Mutations in a nanobody modelled against tubulin-specific chaperone A

The target was tubulin-specific chaperone A from Cantharellales, possibly a single domain of it: MSQHDIDNVRRQMKIKTGSVKRLWKEHNLYRQEALQLKVKHDKLVADGADEYDIKNAKKIWDEGEKMISDSENRLAKAIIELRELVVR

The starting binder was a nanobody (VHH), numbered here sequentially along its chain: QVQLQESGGGLVQAGGSLRVSCAASGRTDDIAVMAWFRQAPGKEREFLAAMGLADYTKYGDSVRGRFTISRDYAKNSVDLQLDGLRPEDTAVYYCAAKTGVLRFGIESEYSYWGQGTQVTVSS

Here is the predicted structure of the unmutated complex.
């Protein structure tokens, strides 16, 4: 393995590590915001709030849950790509 | 305290292209989403595109396929490439930023706004 090849692998590892760190932060933010939305929804139910308000809160919470799943999938892919560089 | 500054606006012929850029400065650590909106005279402000921390993107329906949002890590900017421009694309283009990661297309969710850059498309 040439020095040029070693330097290229190091550069790619730095780039992909940065991507994993940003995805991890984004995923955690989705989880935190989705938890807040769940708490709001559950409080509306417990307080016997209007059905329209409960349904709207549920819709917003469901969107948050979808973004958790989406970011988790993107993070898993980024981790796999980084591991493939290490195995090489 | 986050400051947003747009650049790259101007006059262009119909069918042409422009690239507008948004640089963020100040305390940017908490910014999770940057987005582009536009406002034509006499119209409401319209969502165009947004970019999250890990290059997640969302586009408004009216501009899907013609406009491309991207991040320039070297300049620490979020850019919008405007292709296939038409006279009806004439507007002030605004950069916006928010700390939350949900509801990308909702204007009221954005706490920080630039002053806007004029894009004028001549026939």
């Amino acid at each position: 393995m040439s020095q040029h090849d070693i330097d290229n692998v190091r550069r790619q590892m730095k780039i992909k590590t940065g991507s994993v760190k940003r995805l991890w932060k984004e995923h955690n933010l989705y989880r935190q915001e989705a938890l807040q939305l769940k708490v709001k929804h559950d409080k509306l139910v417990a307080d016997g709030a209007d059905e329209y308000d409960i349904k709207n809160a549920k819709k917003i919470w469901d969107e948050g849950e979808k973004m958790i799943s989406d970011s988790e999938n993107r993070l898993a892919k980024a981790i796999i790509e980084l591991r493939e560089l290490v195995v090489r | 305290q986050v400051q947003l500054q747009e650049s790259g606006g101007g006059l262009v012929q119909a069918g042409g292209s422009l690239r507008v850029s948004c640089a963020a400065s100040g305390r940017t650590d908490d910014i999770a989403v940057m987005a582009w909106f536009r406002q034509a005279p006499g119209k409401e402000r319209e969502f165009l595109a947004a970019m999250g921390l890990a290059d997640y993107t969302k586009y408004g329906d009216s501009v899907r396929g013609r406009f491309t949002i991207s991040r320039d890590y070297a300049k620490n900017s979020v850019d919008l490439q405007l292709d296939g421009l038409r006279p009806e694309d004439t507007a002030v283009y605004y950069c916006a930023a928010k700390t939350g990661v949900l509801r990308f297309g909702i204007e009221s969710e954005y706490s920080y706004w630039g002053q806007g850059t004029q894009v004028t498309v001549s026939s």

The site lay on the target's helices. At one end, the binder's CDR2 residues L53 and A54, with D29 from CDR1 and Y73 from the framework, met a largely charged patch formed by target R22, L23, K25 and E26. Binder Y56 rested on target M67 and R74, while V101 and L102 of CDR3 covered target L29, Y30, E33, G64 and M67. All structures and binding outcomes described here were computed from modelled interfaces, and none was measured.

The first mutant carried A54E in CDR2, where the alanine had packed on target R22 and L23 and formed a backbone hydrogen bond to E26. According to the structural model, the mutation decreased binding to the target, and the starting design was retained. The mutant could not be placed reliably, so its contacts were unknown. A glutamate may have been too large for the space, or may have been repelled by target E26.

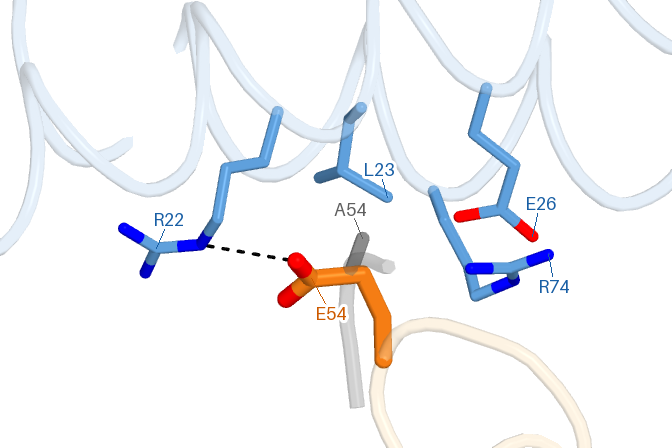
A54E near target R22, L23, E26 and R74, with the old side chain in gray, the new one in orange and target residues in blue. Here and below, any dashes link polar atoms that lie close in one sampled model; the text follows the consensus of the predictions, so the two can differ.

L53V altered the neighbouring leucine, which lay against target K25 and E26. The resulting nanobody was predicted to be a looser binder than the best design so far and was set aside. No dependable bound structure emerged. Valine is also nonpolar but is shorter, and it may have failed to reach the hydrocarbon portions of those charged side chains.

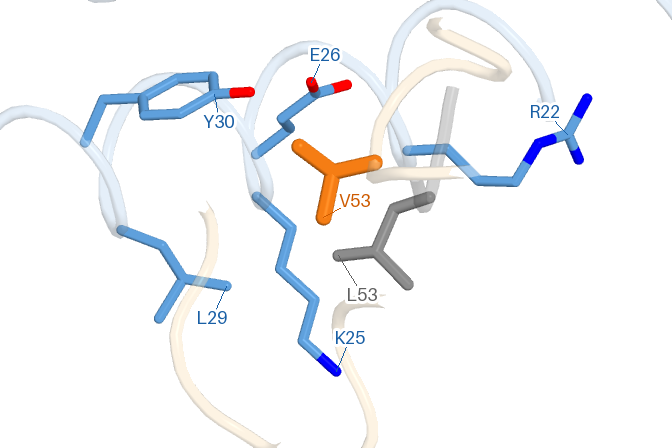
L53V laid onto the earlier design's pose, with target R22, K25, E26, L29 and Y30.

In CDR3, V101T replaced a valine that touched target L29, Y30 and E33 and hydrogen-bonded to E33 through the backbone. This mutant outperformed the starting design in predicted binding and became the best design so far. Threonine kept the backbone bond and the packing on L29 and Y30, and exchanged the packing on E33 for a further hydrogen bond. Its shape resembles that of valine, so the gain probably came from offering the glutamate a hydroxyl partner without disturbing the fit.

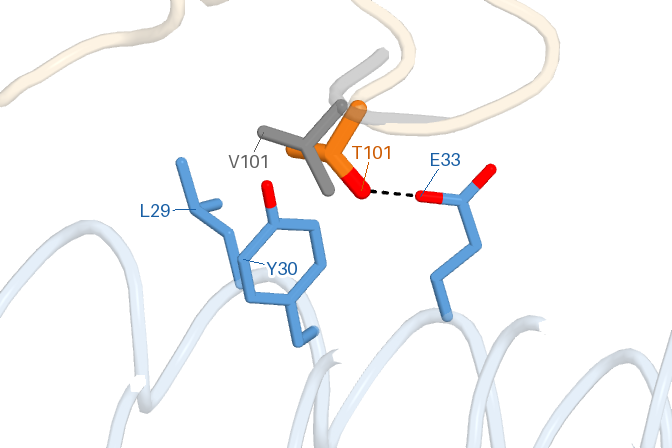
V101T beside target L29, Y30 and E33.

Y56E was then made in CDR2 of the T101 design, in which the tyrosine rested on target M67. The variant was predicted to bind the target far worse and was dropped. Its position on the target was uncertain. The mutation removed an aromatic surface from beside the methionine and would have brought a negative charge near target E26 and D70, either of which could have been costly.

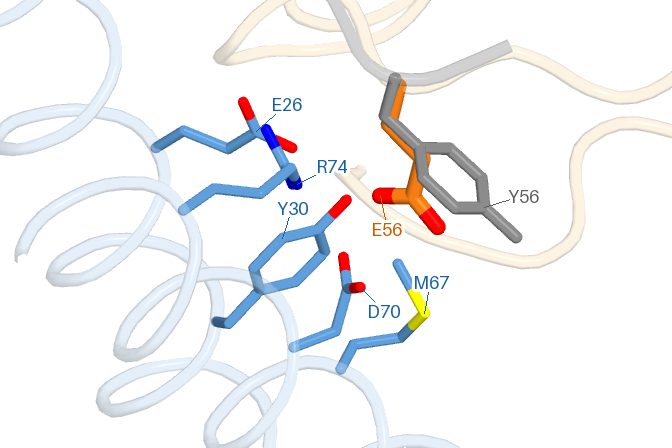
Y56E laid onto the earlier design's pose, with target E26, Y30, M67, D70 and R74.

L53R substituted arginine for the binder leucine lying on target K25 and E26. Modelled binding was greatly diminished by it, and the leucine stayed. The model gave no trustworthy arrangement of the two proteins. Although arginine could in principle pair with E26, target R22 and K25 flank that glutamate, and a long, positively charged side chain may have been both crowded and repelled there.

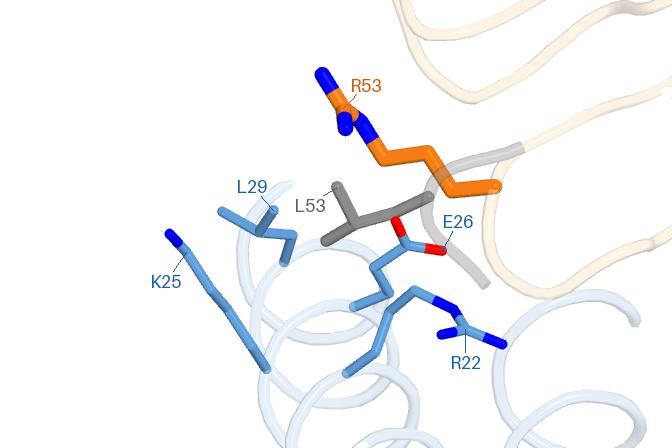
L53R among target R22, K25, E26 and L29.

The tyrosine on target M67 was next changed to arginine, Y56R. In the model, this left binding essentially unaffected, and the mutation was not adopted at this stage. The arginine still packed on M67, and it formed salt bridges with target E26 and D70 and a hydrogen bond to Y30, but it also came close to the like charge of target R74. Binder A54 lost its packing on R22 and began to pack on E26, while its backbone hydrogen bond moved from E26 to R74. The new attractions were perhaps offset by the repulsion and by the cost of stripping water from charged groups.

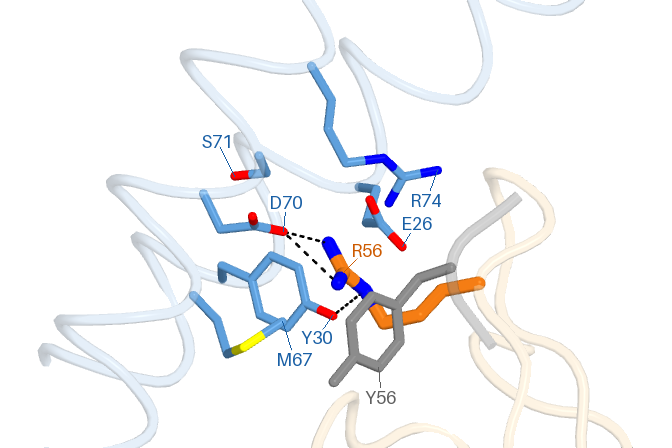
Y56R with target E26, Y30, M67, D70, S71 and R74.

G100T added a side chain at a CDR3 glycine that only grazed target E33. The resulting nanobody was predicted to be about as tight a binder as the best design so far, which therefore kept its glycine. The threonine packed on E33, and binder F104 gained a contact with target Y30. These additions evidently brought little net benefit in this sequence.

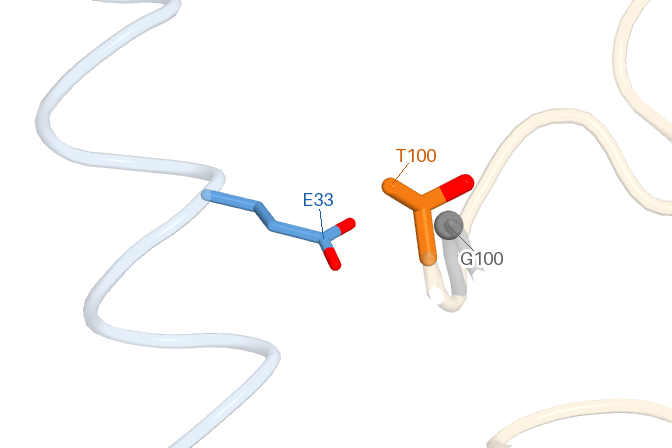
G100T next to target E33.

With L53I, the binder leucine against target K25 and E26 was exchanged for its isomer. This mutant roughly matched the best design so far in predicted binding and was not carried forward. Isoleucine preserved the packing on K25 and E26 and also reached target R22. Taken with the valine and arginine results, this suggested that the position suited a nonpolar side chain of leucine's size, with some freedom in its branching.

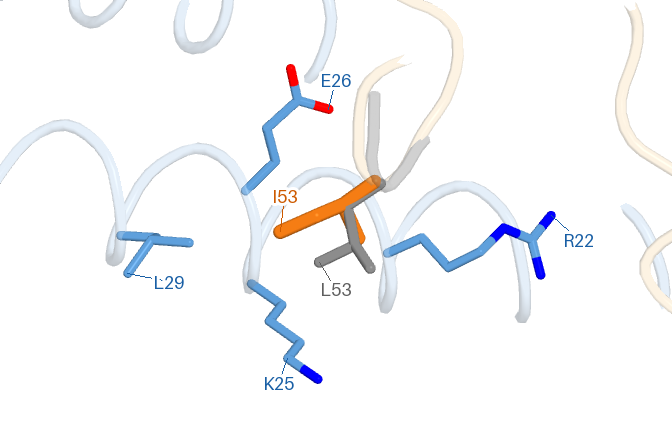
L53I with target R22, K25, E26 and L29.

Y56D put a short acidic residue in place of the binder tyrosine that contacted target M67. The variant was computed to bind far worse and was discarded. As with glutamate, no reliable complex was obtained. Arginine had also removed the ring and had been tolerated, so loss of aromaticity alone was an unlikely cause. Negative charge near target E26 and D70, together with poorer coverage of M67, seemed more plausible.

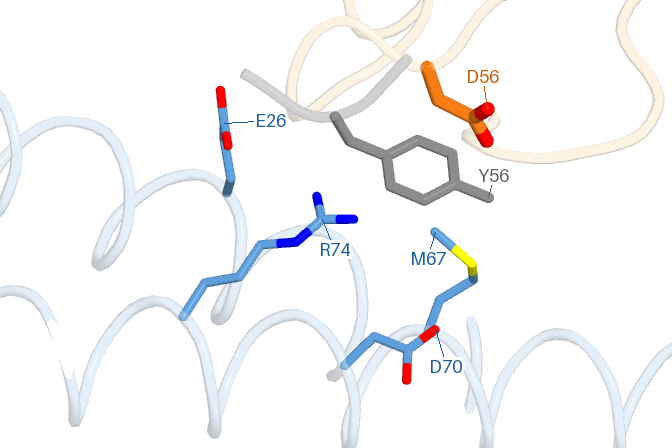
Y56D near target E26, M67, D70 and R74.

L53H introduced an imidazole ring where the binder leucine met target K25 and E26. Predicted binding was sharply diminished, and the T101 design remained the reference. The mutant's contacts could not be established. Histidine is flat and polar, and it probably could not reproduce the nonpolar packing that leucine and isoleucine both provided.

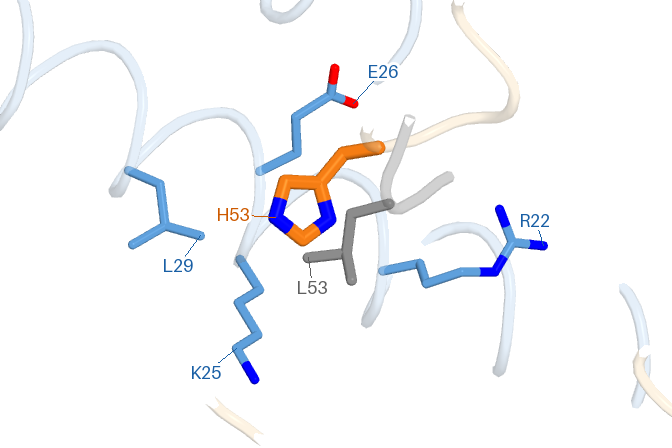
L53H beside target R22, K25, E26 and L29.

The next mutant combined Y56R, T101V and L102F. Beforehand, binder Y56 touched target M67, T101 packed on L29 and Y30 and hydrogen-bonded to E33, and L102 lay against Y30, E33, G64 and M67. According to the model, the combination increased binding, and all three mutations were carried forward. R56 again bridged target E26 and D70, hydrogen-bonded to Y30 and sat near R74, packing on both Y30 and M67. Binder A54 again left R22 and transferred its backbone bond from E26 to R74. V101 recovered its original contacts, while F102 kept those of the leucine and extended to target L37.

The larger nonpolar ring was a plausible source of the gain, since Y56R alone had been neutral and valine had earlier fared worse than threonine. However, L102F was never examined alone, and the mutations may have acted together.

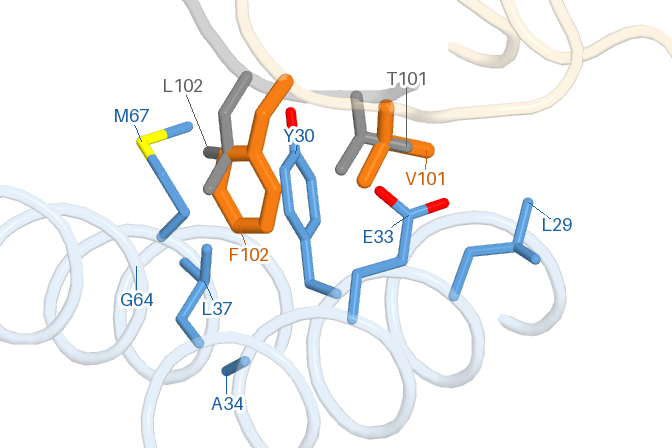
L102F and T101V with target L29, Y30, E33, A34, L37, G64 and M67.

A54R, F102K and R103Y were introduced together into this design. Binder A54 had packed on target L23 and made a backbone bond to R74, F102 had covered Y30, E33, L37, G64 and M67, and R103 had only brushed I60. The resulting nanobody was predicted to be a much looser binder than the best design so far and was rejected. It had no well-defined position on the target. Lysine may have suited the largely nonpolar surface beneath F102 poorly, and arginine at 54 may have been repelled by target R22 and R74, but the effects could not be separated.

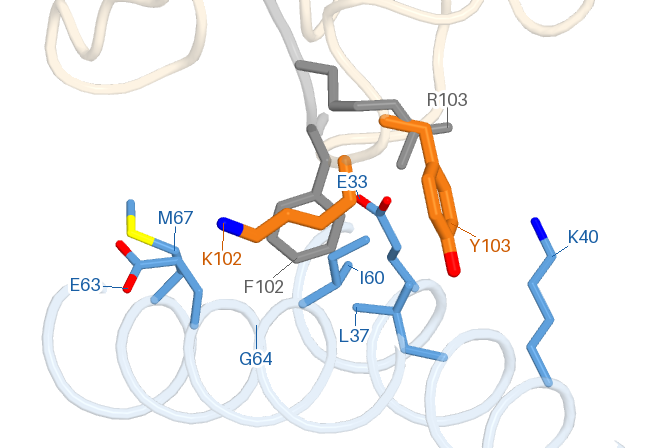
F102K and R103Y with target E33, L37, K40, I60, E63, G64 and M67.

R56E reversed the charge of the binder arginine that paired with target E26 and D70 and contacted Y30 and M67. This mutant fell far short of the best design so far in predicted binding, and the arginine was kept. The model could not settle on a complex. Glutamate would have turned the salt bridges into repulsions, for which any attraction to target R74 apparently did not compensate, in keeping with the earlier acidic mutants at this position.

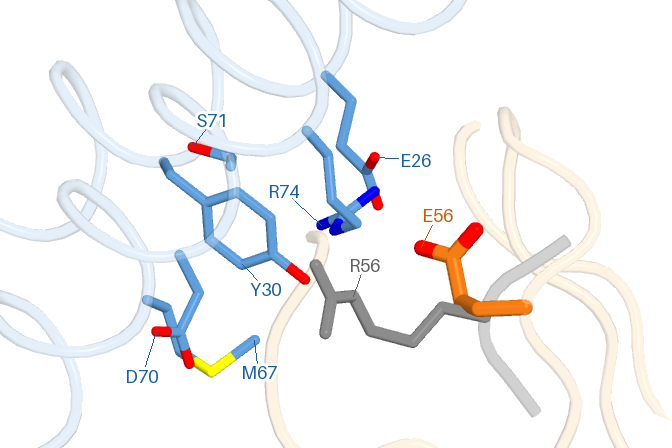
R56E with target E26, Y30, M67, D70, S71 and R74.

L53P placed proline in CDR2, at the leucine that still packed on target K25 and E26. The variant was predicted to bind far worse and was not retained. Its binding geometry remained unresolved. Proline has less reach than leucine, lacks a backbone amide hydrogen and restricts the main chain, so it may have both weakened the packing and distorted the loop.

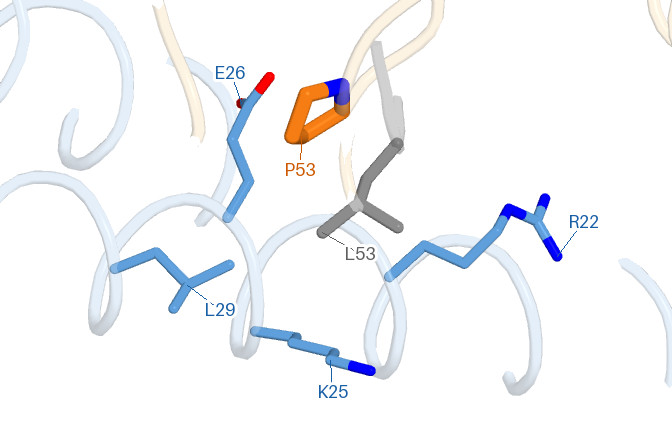
L53P laid onto the earlier design's pose, with target R22, K25, E26 and L29.

D29Y and D30A in CDR1 were combined with F102P in CDR3. Binder D29 had made a backbone hydrogen bond to target K25, D30 had lightly touched the same lysine, and F102 had lain on Y30, E33, L37, G64 and M67. Computed binding was greatly diminished, and none of these mutations was kept. No credible placement was found. The mutant lost both the acidic residues near K25 and the ring at 102, and either loss, or a proline-induced change in CDR3, could have been responsible.

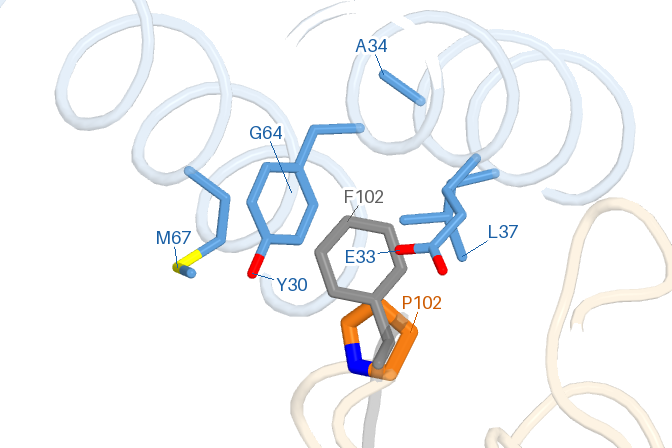
F102P with target Y30, E33, A34, L37, G64 and M67.

G100T was examined again, now alongside R56, V101 and F102, with the glycine still making only marginal contact with target E33. According to the structural model, it greatly increased binding, and it was adopted. T100 packed on E33 as before, but this time its neighbours rearranged. Binder V101 gave up its packing on E33 and gained a backbone hydrogen bond to target Y30. F102 stopped packing on Y30 and E33, formed a backbone bond to E33 and reached target I60. Threonine, being less flexible than glycine, may have favored a loop shape that seated the phenylalanine better. Since the same mutation had been neutral earlier, its benefit appeared to depend on the surrounding sequence.

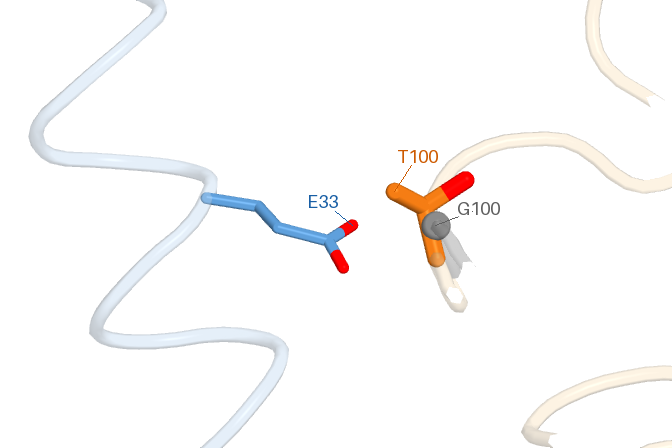
G100T against target E33.

This mutant was the best design overall. It differed from the start by Y56R, G100T and L102F, had a confidently modelled interface and was predicted to bind far better. Its sequence was: QVQLQESGGGLVQAGGSLRVSCAASGRTDDIAVMAWFRQAPGKEREFLAAMGLADRTKYGDSVRGRFTISRDYAKNSVDLQLDGLRPEDTAVYYCAAKTTVFRFGIESEYSYWGQGTQVTVSS

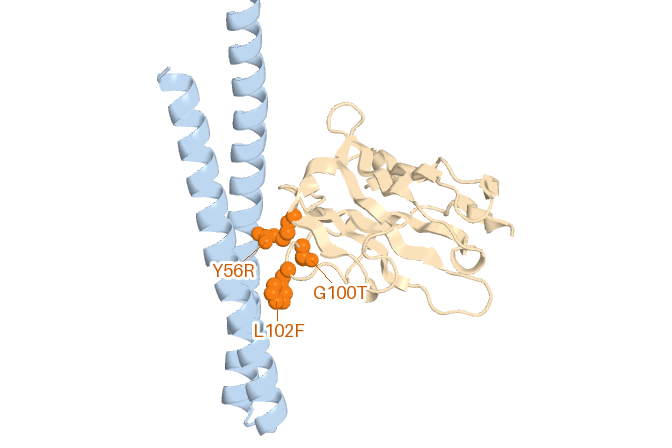
The whole final complex, with the target in pale blue, the binder in pale orange and the side chains that differ from the start as orange spheres.

On this target, the predictions favored a CDR3 with T100 against target E33, valine or threonine at 101 on L29 and Y30, and a large nonpolar residue at 102. In the final model, F102 lay on target L37, I60, E63, G64 and M67, backbone hydrogen bonds tied the loop to Y30 and E33, and binder R103 formed a salt bridge with E63. In CDR2, they favored leucine or isoleucine at 53 against target K25, alanine over glutamate at 54 beside L23, and tyrosine or arginine at 56 over M67, with arginine also engaging E26 and D70. Binder D29 and Y73 held target K25 and R22, although neither was varied alone. The predictions argued against acidic residues at 56 and against shorter, polar, charged or proline replacements at 53. Lysine and proline at 102 also appeared best avoided, though they were seen only in combination with other mutations.